Target: thiol-disulfide isomerase-like thioredoxin from Paenibacillus: MSVVELTSIEEIDSFIEINPLSMLYVSQEDCNVCHAIYPKLKTMLKLYPKLALARVNASQVEEITGRFLIFSVPTILIFLDGREYLREGRFVQFEQLKKQLQLLSDEV

Starting nanobody (both chains numbered sequentially): DVQLVESGGGLVQPGGSLRLSCAASGRGFSRSIMGWFRQAPGKEREFVVAINWDGETLDAVSLEGRFTISRDNAKNTVYLQINSLRPEDTAVYYCASRGRVYDYLSRLPRIETYWGQGTLVTVSS

Folding the sequences together gives this model.
Amino acid sequence: MSVVELTSIEEIDSFIEINPLSMLYVSQEDCNVCHAIYPKLKTMLKLYPKLALARVNASQVEEITGRFLIFSVPTILIFLDGREYLREGRFVQFEQLKKQLQLLSDEV
Amino acid sequence: DVQLVESGGGLVQPGGSLRLSCAASGRGFSRSIMGWFRQAPGKEREFVVAINWDGETLDAVSLEGRFTISRDNAKNTVYLQINSLRPEDTAVYYCASRGRVYDYLSRLPRIETYWGQGTLVTVSS
């Protein structure tokens, strides 16, 4: 429900470790697609209360691109028990994402 | 189930160039993110450059575009062209593959990273 803003690699790694199921939404302030997708994503994620959501501004945390091999924004990364399971870019297919999130939520 | 073998390392003079190769075997090369990392003596492994399955590239900002990655999906090979070599580029260079792995018994796909053994590049001072 509440969204956490993460501002360092250490915070990001800790967030992934602490939460059994988590999503990182990697964006930038001057990214119109990021602004358009985020509200839809937040609304959809209300269906998955076990998923912890955090945002990362890639301009603020420049190391994130090399840490997770992020080629462009927005990038959606999903972790289960500290391991990356899914990633999506700006052409996210929400129906497919929902199916994958249901499967991952069943594991928590 | 990806095996990666780097080659092309060696001793070079400052200002020179090298081309490293990484031969991949196993499934999923054409749908994997391929990348190069390096580790200098006494330092942490650092990101150099990566290439997406559709050809988009990502470069480490601090390396000033001297490192170019390319891939040949027909040969299951990724290349690293290193130009204008400097002594601080001395490191073991590692090829990496990041891709989806499917377990037949599990319905859950996972993202796994595989590493090669590394190839040493030494730039004389």
């Amino acid at each position: 429900m509440s969204v956490v803003e993460l501002t360092s690699i250490e915070e990001i790694d800790s967030f992934i470790e602490i939460n059994p199921l988590s999503m990182l939404y990697v964006s930038q302030e001057d990214c119109n697609v990021c602004h358009a997708i985020y509200p839809k994503l937040k609304t959809m994620l209300k269906l998955y209360p076990k998923l912890a959501l955090a945002r990362v501004n890639a301009s603020q945390v420049e190391e994130i691109t090399g840490r997770f091999l992020i080629f462009s924004v927005p990038t959606i990364l999903i972790f289960l028990d500290g391991r990356e399971y899914l990633r999506e870019g700006r052409f996210v297919q929400f129906e497919q994402l929902k199916k994958q999130l249901q499967l991952l939520s069943d594991e928590v | 189930d990806v095996q990666l073998v780097e080659s092309g390392g060696g001793l070079v003079q400052p200002g020179g160039s090298l081309r490293l190769s990484c031969a991949a075997s196993g499934r999923g090369f054409s749908r994997s993110i391929m990348g190069w990392f390096r580790q200098a003596p006494g330092k942490e492994r650092e990101f150099v450059v990566a290439i997406n399955w559709d050809g988009e590239t990502l470069d480490a900002v601090s390396l000033e575009g001297r490192f170019t990655i390319s891939r040949d999906n027909a040969k299951n090979t990724v290349y690293l062209q290193i130009n204008s070599l400097r002594p601080e580029d001395t490191a073991v260079y590692y090829c990496a593959s990041r891709g989806r792995v499917y377990d037949y018994l599990s319905r859950l796909p996972r993202i796994e990273t595989y590493w090669g053994q590394g190839t040493l590049v030494t730039v004389s001072s």

All structures and effects described here are computed predictions, and none has been confirmed by experiment.

## Candidate 1: positions 50 and 56

Ala50→Thr with Glu56→Phe is predicted to be very harmful. Both original CDR2 residues lie against Phe71 in a target loop, and after the swaps the model finds no reliable binding arrangement. Larger side chains may crowd that ring, but neither swap can be blamed individually.

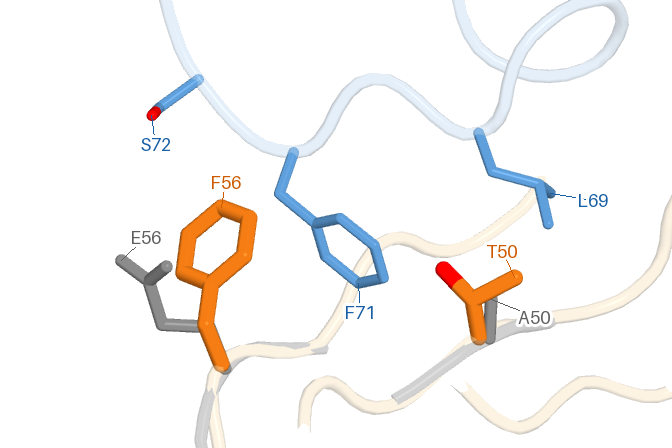
Ala50→Thr and Glu56→Phe overlaid on the earlier pose near Leu69, Phe71 and Ser72, with old side chains gray, new ones orange and target residues blue. Each close-up shows one of several predicted models, with close polar atoms joined by dashes; only those that persist from model to model count as bonds in the text.

## Candidate 2: position 109

Pro109→Lys comes out as harmless in the prediction. This CDR3 proline only grazes the target's Tyr85 and Gln100, and lysine just brushes Tyr85. Small gains nearby, including a hydrogen bond from binder Asp103 to that tyrosine, bring no net benefit. The starting design remains the baseline.

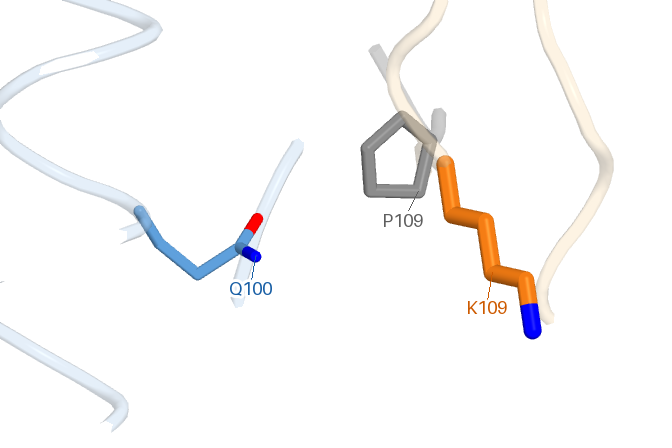
Pro109→Lys beside target Gln100.

## Candidate 3: positions 33 and 110

With Ile33→Ala and Arg110→Asp, the nanobody is far less likely to bind, by the model. Ile33 in CDR1 covers the target's Leu69 and Phe71, while Arg110 in CDR3 rests on target Tyr85, close to the like-charged Arg83. Reversing that charge looks attractive, but both swaps shorten side chains that make contacts, and no dependable pose emerges. Their effects cannot be separated.

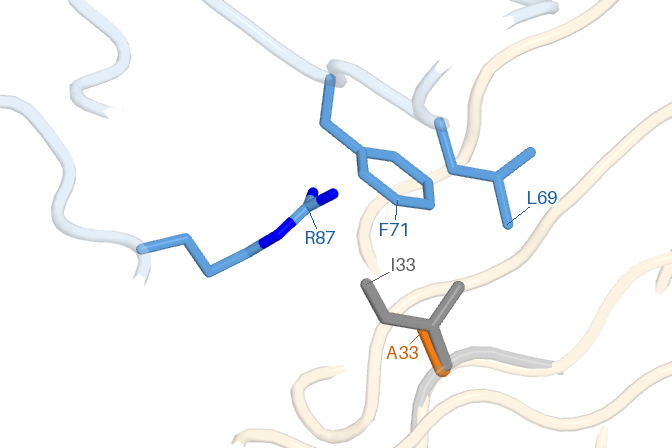
Ile33→Ala overlaid on the earlier pose, with target Leu69, Phe71 and Arg87.

## Candidate 4: position 98

Arg98→Met is predicted to be very helpful. The CDR3 arginine touches the target's Leu69 and forms a salt bridge with Glu84, but also sits near the positive Arg87. Methionine gives up the bridge, keeps Leu69 and settles against Arg87, while binder Leu108 picks up target Leu104. Removing repulsion and placing a nonpolar chain beside Leu69 probably outweighs the lost ion pair. This becomes the baseline.

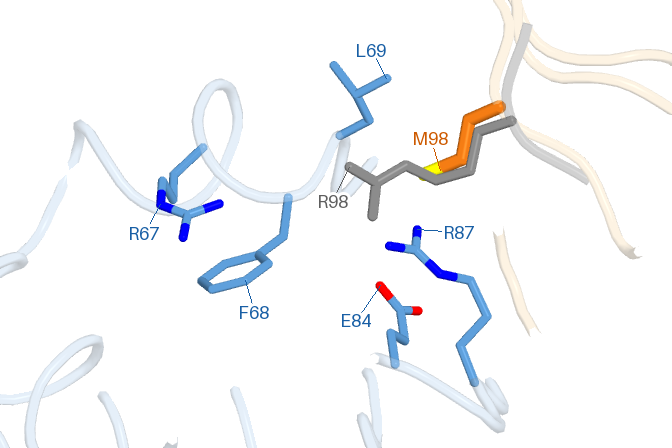
Arg98→Met among target Arg67, Phe68, Leu69, Glu84 and Arg87.

## Candidate 5: position 51

The model rates Ile51→Tyr as very harmful. Ile51 in CDR2 has only a glancing contact with target Phe71, yet the tyrosine variant has no trustworthy pose. Contacts alone do not explain this. The position usually points into a nanobody's core, so a bulky ring could distort CDR2.

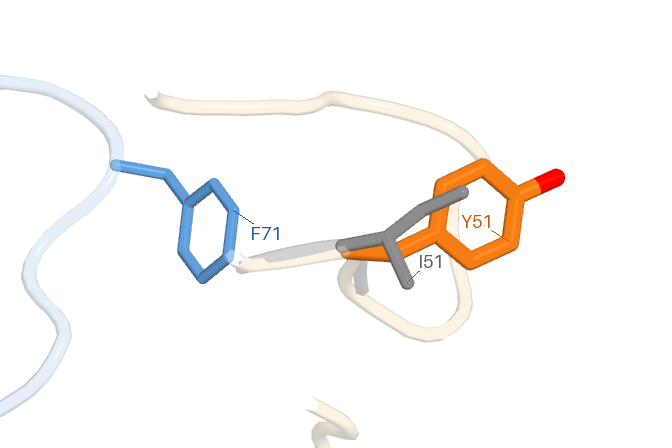
Ile51→Tyr overlaid on the earlier pose near target Phe71.

## Candidate 6: position 106

Ser106→Trp leaves the design about as likely to bind, by the model. The CDR3 serine hardly reaches the target's Tyr85 and Glu107, whereas tryptophan leans on Glu107. There is apparently room here, but a large ring against an acidic side chain offers little, and the baseline stays.

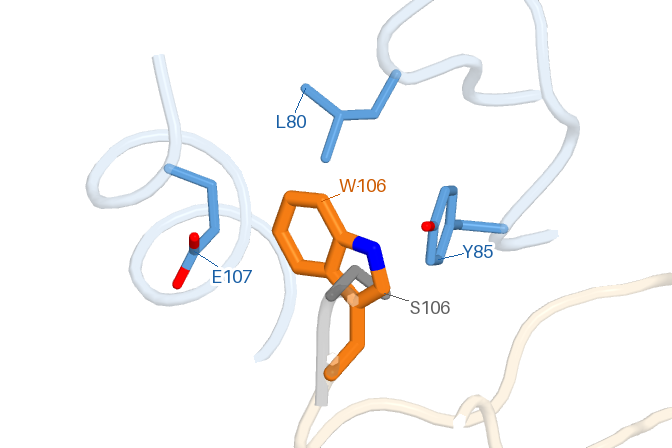
Ser106→Trp with target Leu80, Tyr85 and Glu107.

## Candidate 7: position 50

Ala50→Met is predicted to be harmful. Alanine only skims the target's Leu69 and Phe71 in this baseline, and methionine engages both, plus Ile70. However, binder Phe47 and Leu58 lose Leu69, while binder Phe37 gains it along with Gly66. The longer chain seems to displace neighbours that already fit well.

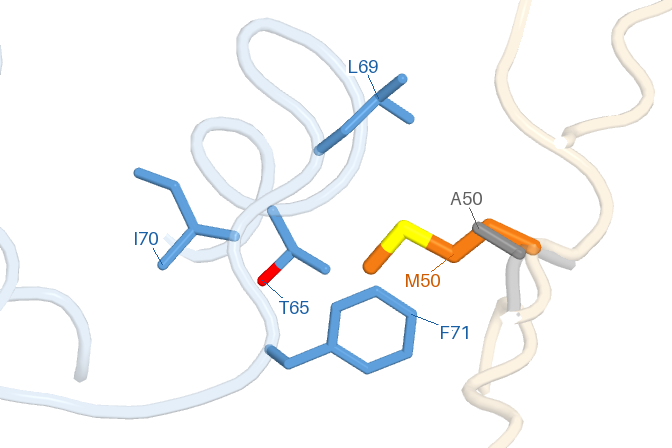
Ala50→Met facing target Thr65, Leu69, Ile70 and Phe71.

## Candidate 8: position 106

Ser106→Arg makes binding much more likely, by the model. Where serine made only faint contact, arginine lies along the target's Leu80, Tyr85 and Glu107 and forms a salt bridge with Asp81. The gain comes despite binder Leu108 losing target Leu104 and binder Ile111 losing Tyr85. Since tryptophan changed little, the likely advantage is a long, flexible chain delivering positive charge to an acidic patch. Arg106 joins Met98 in the baseline.

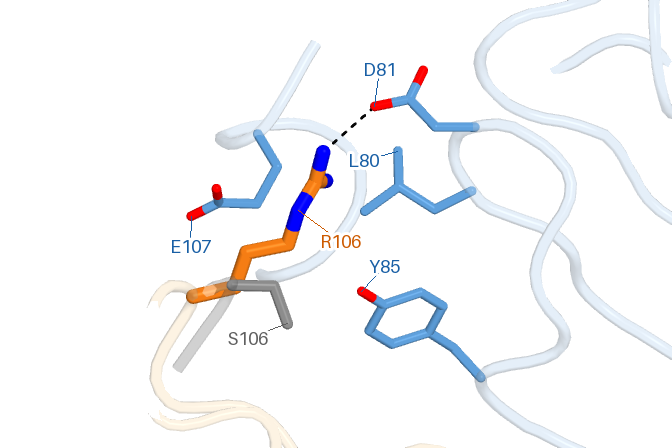
Ser106→Arg with target Leu80, Asp81, Tyr85 and Glu107.

## Candidate 9: positions 98 and 111

Together, Met98→Leu and Ile111→Trp are predicted to be helpful. Leu98 retains the target's Leu69 but lets go of Arg87. In CDR3, Trp111 preserves isoleucine's backbone hydrogen bond to target Glu84 and its contacts with Glu84, Leu86 and Arg87, and adds Tyr85. The broad ring plausibly covers this target strand better, although either swap could be responsible. Both enter the baseline.

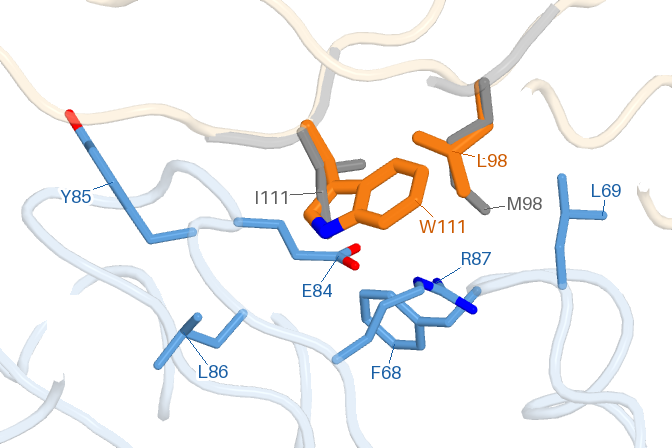
Ile111→Trp and Met98→Leu with target Phe68, Leu69 and Glu84 through Arg87.

## Candidate 10: position 104

Tyr104→Arg is harmless, according to the model. Neither side chain holds a lasting contact with the target from this CDR3 position, which probably explains the indifference. Binder Arg106 gains a salt bridge to target Glu107 without any overall benefit, so the swap is not kept.

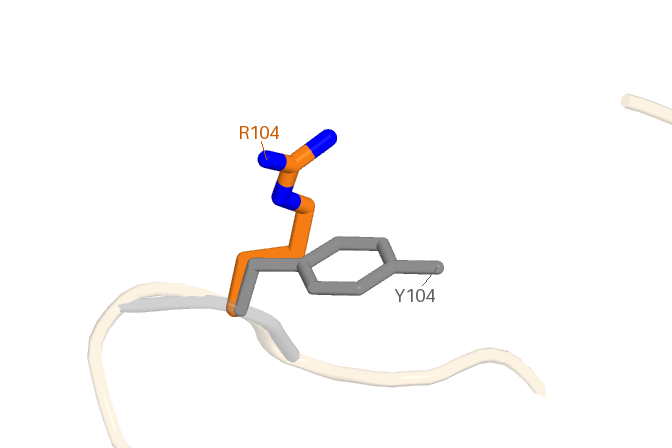
Tyr104→Arg, with no target residue near enough to draw.

## Candidate 11: position 58

For Leu58→Met, the predicted effect is neutral. Leucine in CDR2 touches the target's Thr65, Leu69 and Phe71. Methionine keeps all three and adds Ile70, and binder Phe37 reaches Leu69 too. One flexible hydrophobic chain seems to stand in for the other, and the baseline keeps leucine.

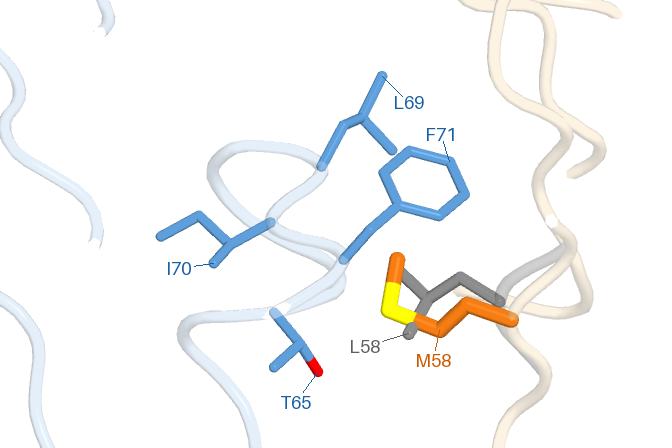
Leu58→Met against target Thr65, Leu69, Ile70 and Phe71.

## Candidate 12: position 52

By the model, Asn52→Val leaves the nanobody much less likely to bind. The CDR2 asparagine sits against target Phe71, while valine has no stable target contact. Binder Leu58 also loses Leu69 and binder Arg106 loses Tyr85, though Phe37 of the binder gains Leu69. Asparagine may support the loop's shape in a way that a branched, nonpolar residue cannot.

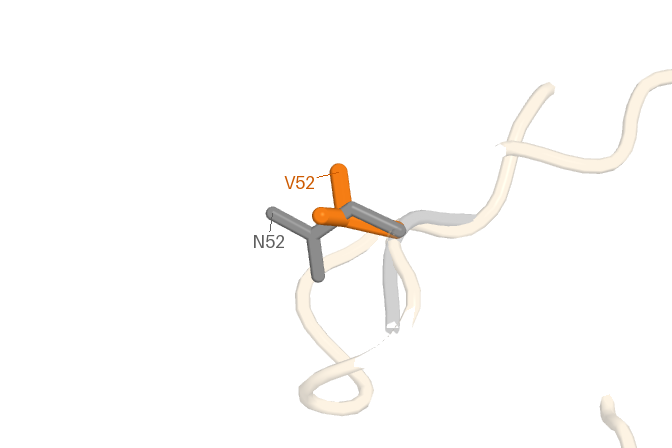
Asn52→Val with the old binder overlaid on the new pose and no target residue near enough to draw.

## Candidate 13: positions 33 and 110

Combining Ile33→Asp with Arg110→Ile is predicted to be harmful. Asp33 keeps target Phe71 but loses Leu69, and binder Glu56 slips off Phe71. Ile110 retains arginine's contacts with target Arg83 and Tyr85 without the like charge, and binder Asp103 and Glu112 form salt bridges to Arg83. The charge placed beside the hydrophobic loop is the likelier culprit, but the pairing leaves that unproven.

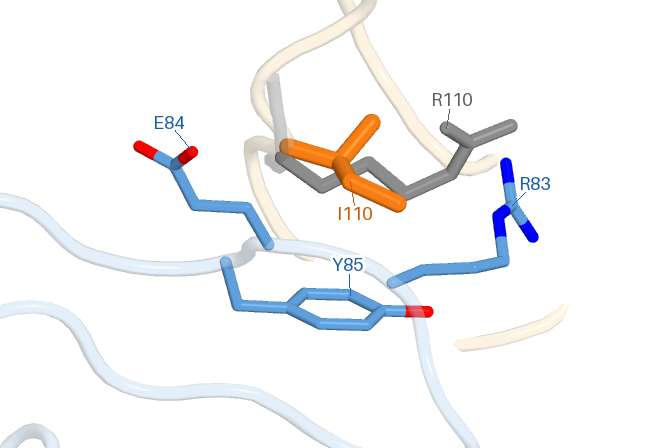
Arg110→Ile beside target Arg83, Glu84 and Tyr85.

## Candidate 14: positions 52 and 110

Asn52→Leu plus Arg110→Glu is very harmful in the prediction. The original residues touch the target's Phe71 and its Arg83 and Tyr85, respectively, and the variant cannot be placed with confidence. Glutamate could in principle pair with Arg83, but any benefit is hidden. Given the valine result, losing Asn52 might be enough, though neither swap is tested alone.

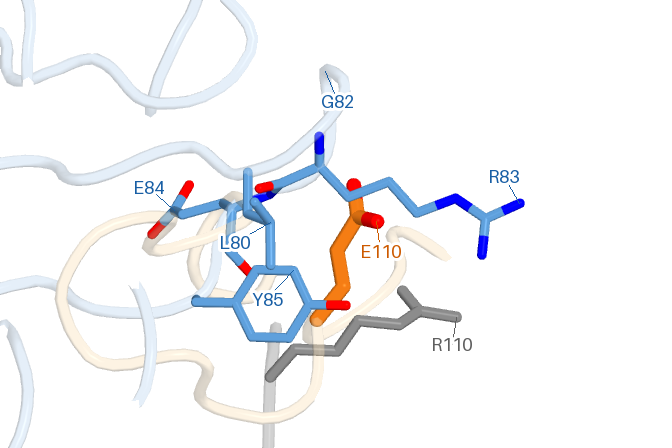
Arg110→Glu overlaid on the earlier pose, with target Leu80 and Gly82 through Tyr85.

## Candidate 15: position 33

Ile33→Val is predicted to be harmless. Valine is one carbon smaller but still meets the target's Leu69 and Phe71, and binder Phe37 gains Leu69. A branched hydrophobic side chain appears sufficient here. With nothing gained overall, Ile33 stays.

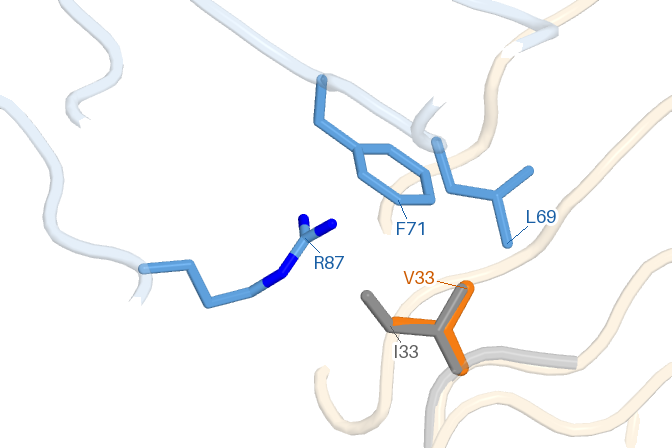
Ile33→Val with target Leu69, Phe71 and Arg87.

## Candidate 16: position 51

After Ile51→Val, binding is neither more nor less likely, by the model. Both residues merely brush target Phe71. Set beside the tyrosine result, this suggests a structural position that accepts a compact aliphatic chain. The baseline is unchanged.

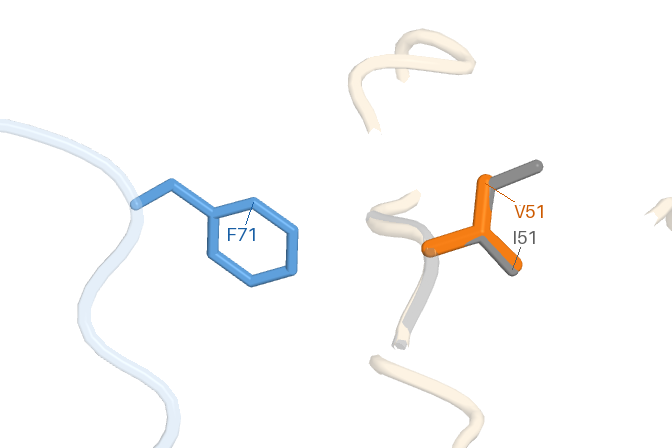
Ile51→Val near target Phe71.

## Candidate 17: position 58

The prediction for Leu58→Tyr is that it is harmful. Tyrosine keeps the target's Thr65 and Phe71 but loses Leu69. New contacts from binder Phe37 to target Gly66 and Leu69, and a salt bridge from binder Arg106 to target Glu107, do not compensate. A rigid ring probably follows this surface less well than leucine or methionine, so the swap is dropped.

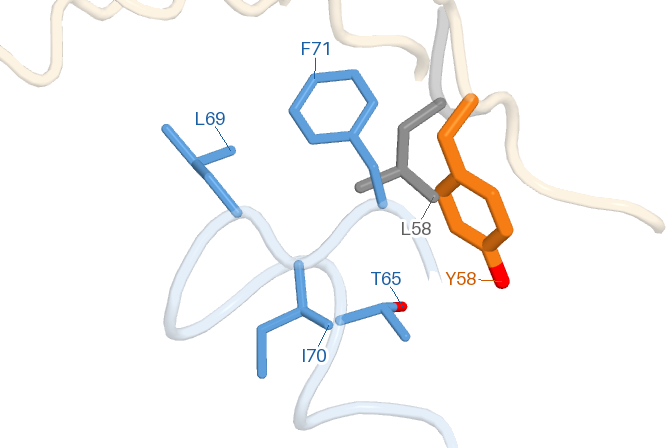
Leu58→Tyr against target Thr65, Leu69, Ile70 and Phe71.

## What the predictions favor

The best design is candidate 9, which differs from the start by Arg98→Leu, Ser106→Arg and Ile111→Trp. By the model, it is far more likely to bind than the starting nanobody, and its predicted interface is confident.

Final sequence: DVQLVESGGGLVQPGGSLRLSCAASGRGFSRSIMGWFRQAPGKEREFVVAINWDGETLDAVSLEGRFTISRDNAKNTVYLQINSLRPEDTAVYYCASLGRVYDYLRRLPRWETYWGQGTLVTVSS

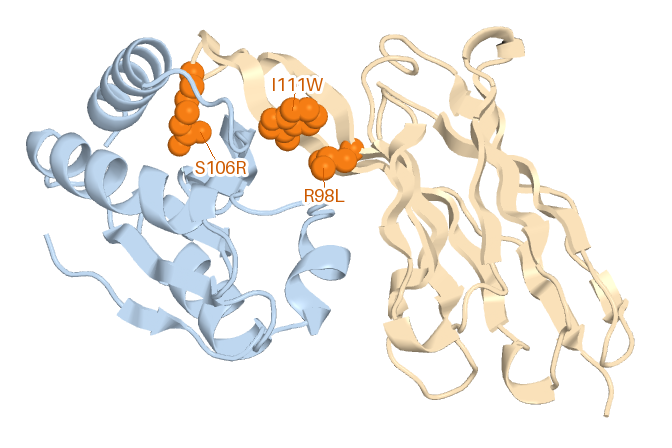
The final complex, with the target pale blue, the binder pale orange and side chains that differ from the start as orange spheres.

Around the target's Leu69 and Phe71, the predictions favor snug, mostly nonpolar contact. On the binder, that means isoleucine or valine at 33, a small Ala50, leucine or methionine at 58, and an uncharged hydrophobic chain at 98, where target Arg87 is close. Phe47, Asn52 and Glu56 complete this patch, with a compact aliphatic residue at 51 probably supporting it.

Along the target strand from Arg83 to Arg87, the favored design uses CDR3. Trp111 spreads across the strand and hydrogen-bonds to Glu84 through its backbone. Binder Arg100 and Asp103 hydrogen-bond to Tyr85, and Leu108 and Arg110 rest against it. Position 106 does best with arginine, which reaches target Asp81.

The predictions argue against extra bulk at binder position 50, tyrosine at 51 or 58, nonpolar replacements for Asn52 and arginine at 98. Alanine or aspartate at 33 and replacements for Arg110 fare poorly too, but appear only in pairs, so their individual costs are unknown. Extra contacts alone are a poor guide, especially when a swap pushes its neighbours off target Leu69.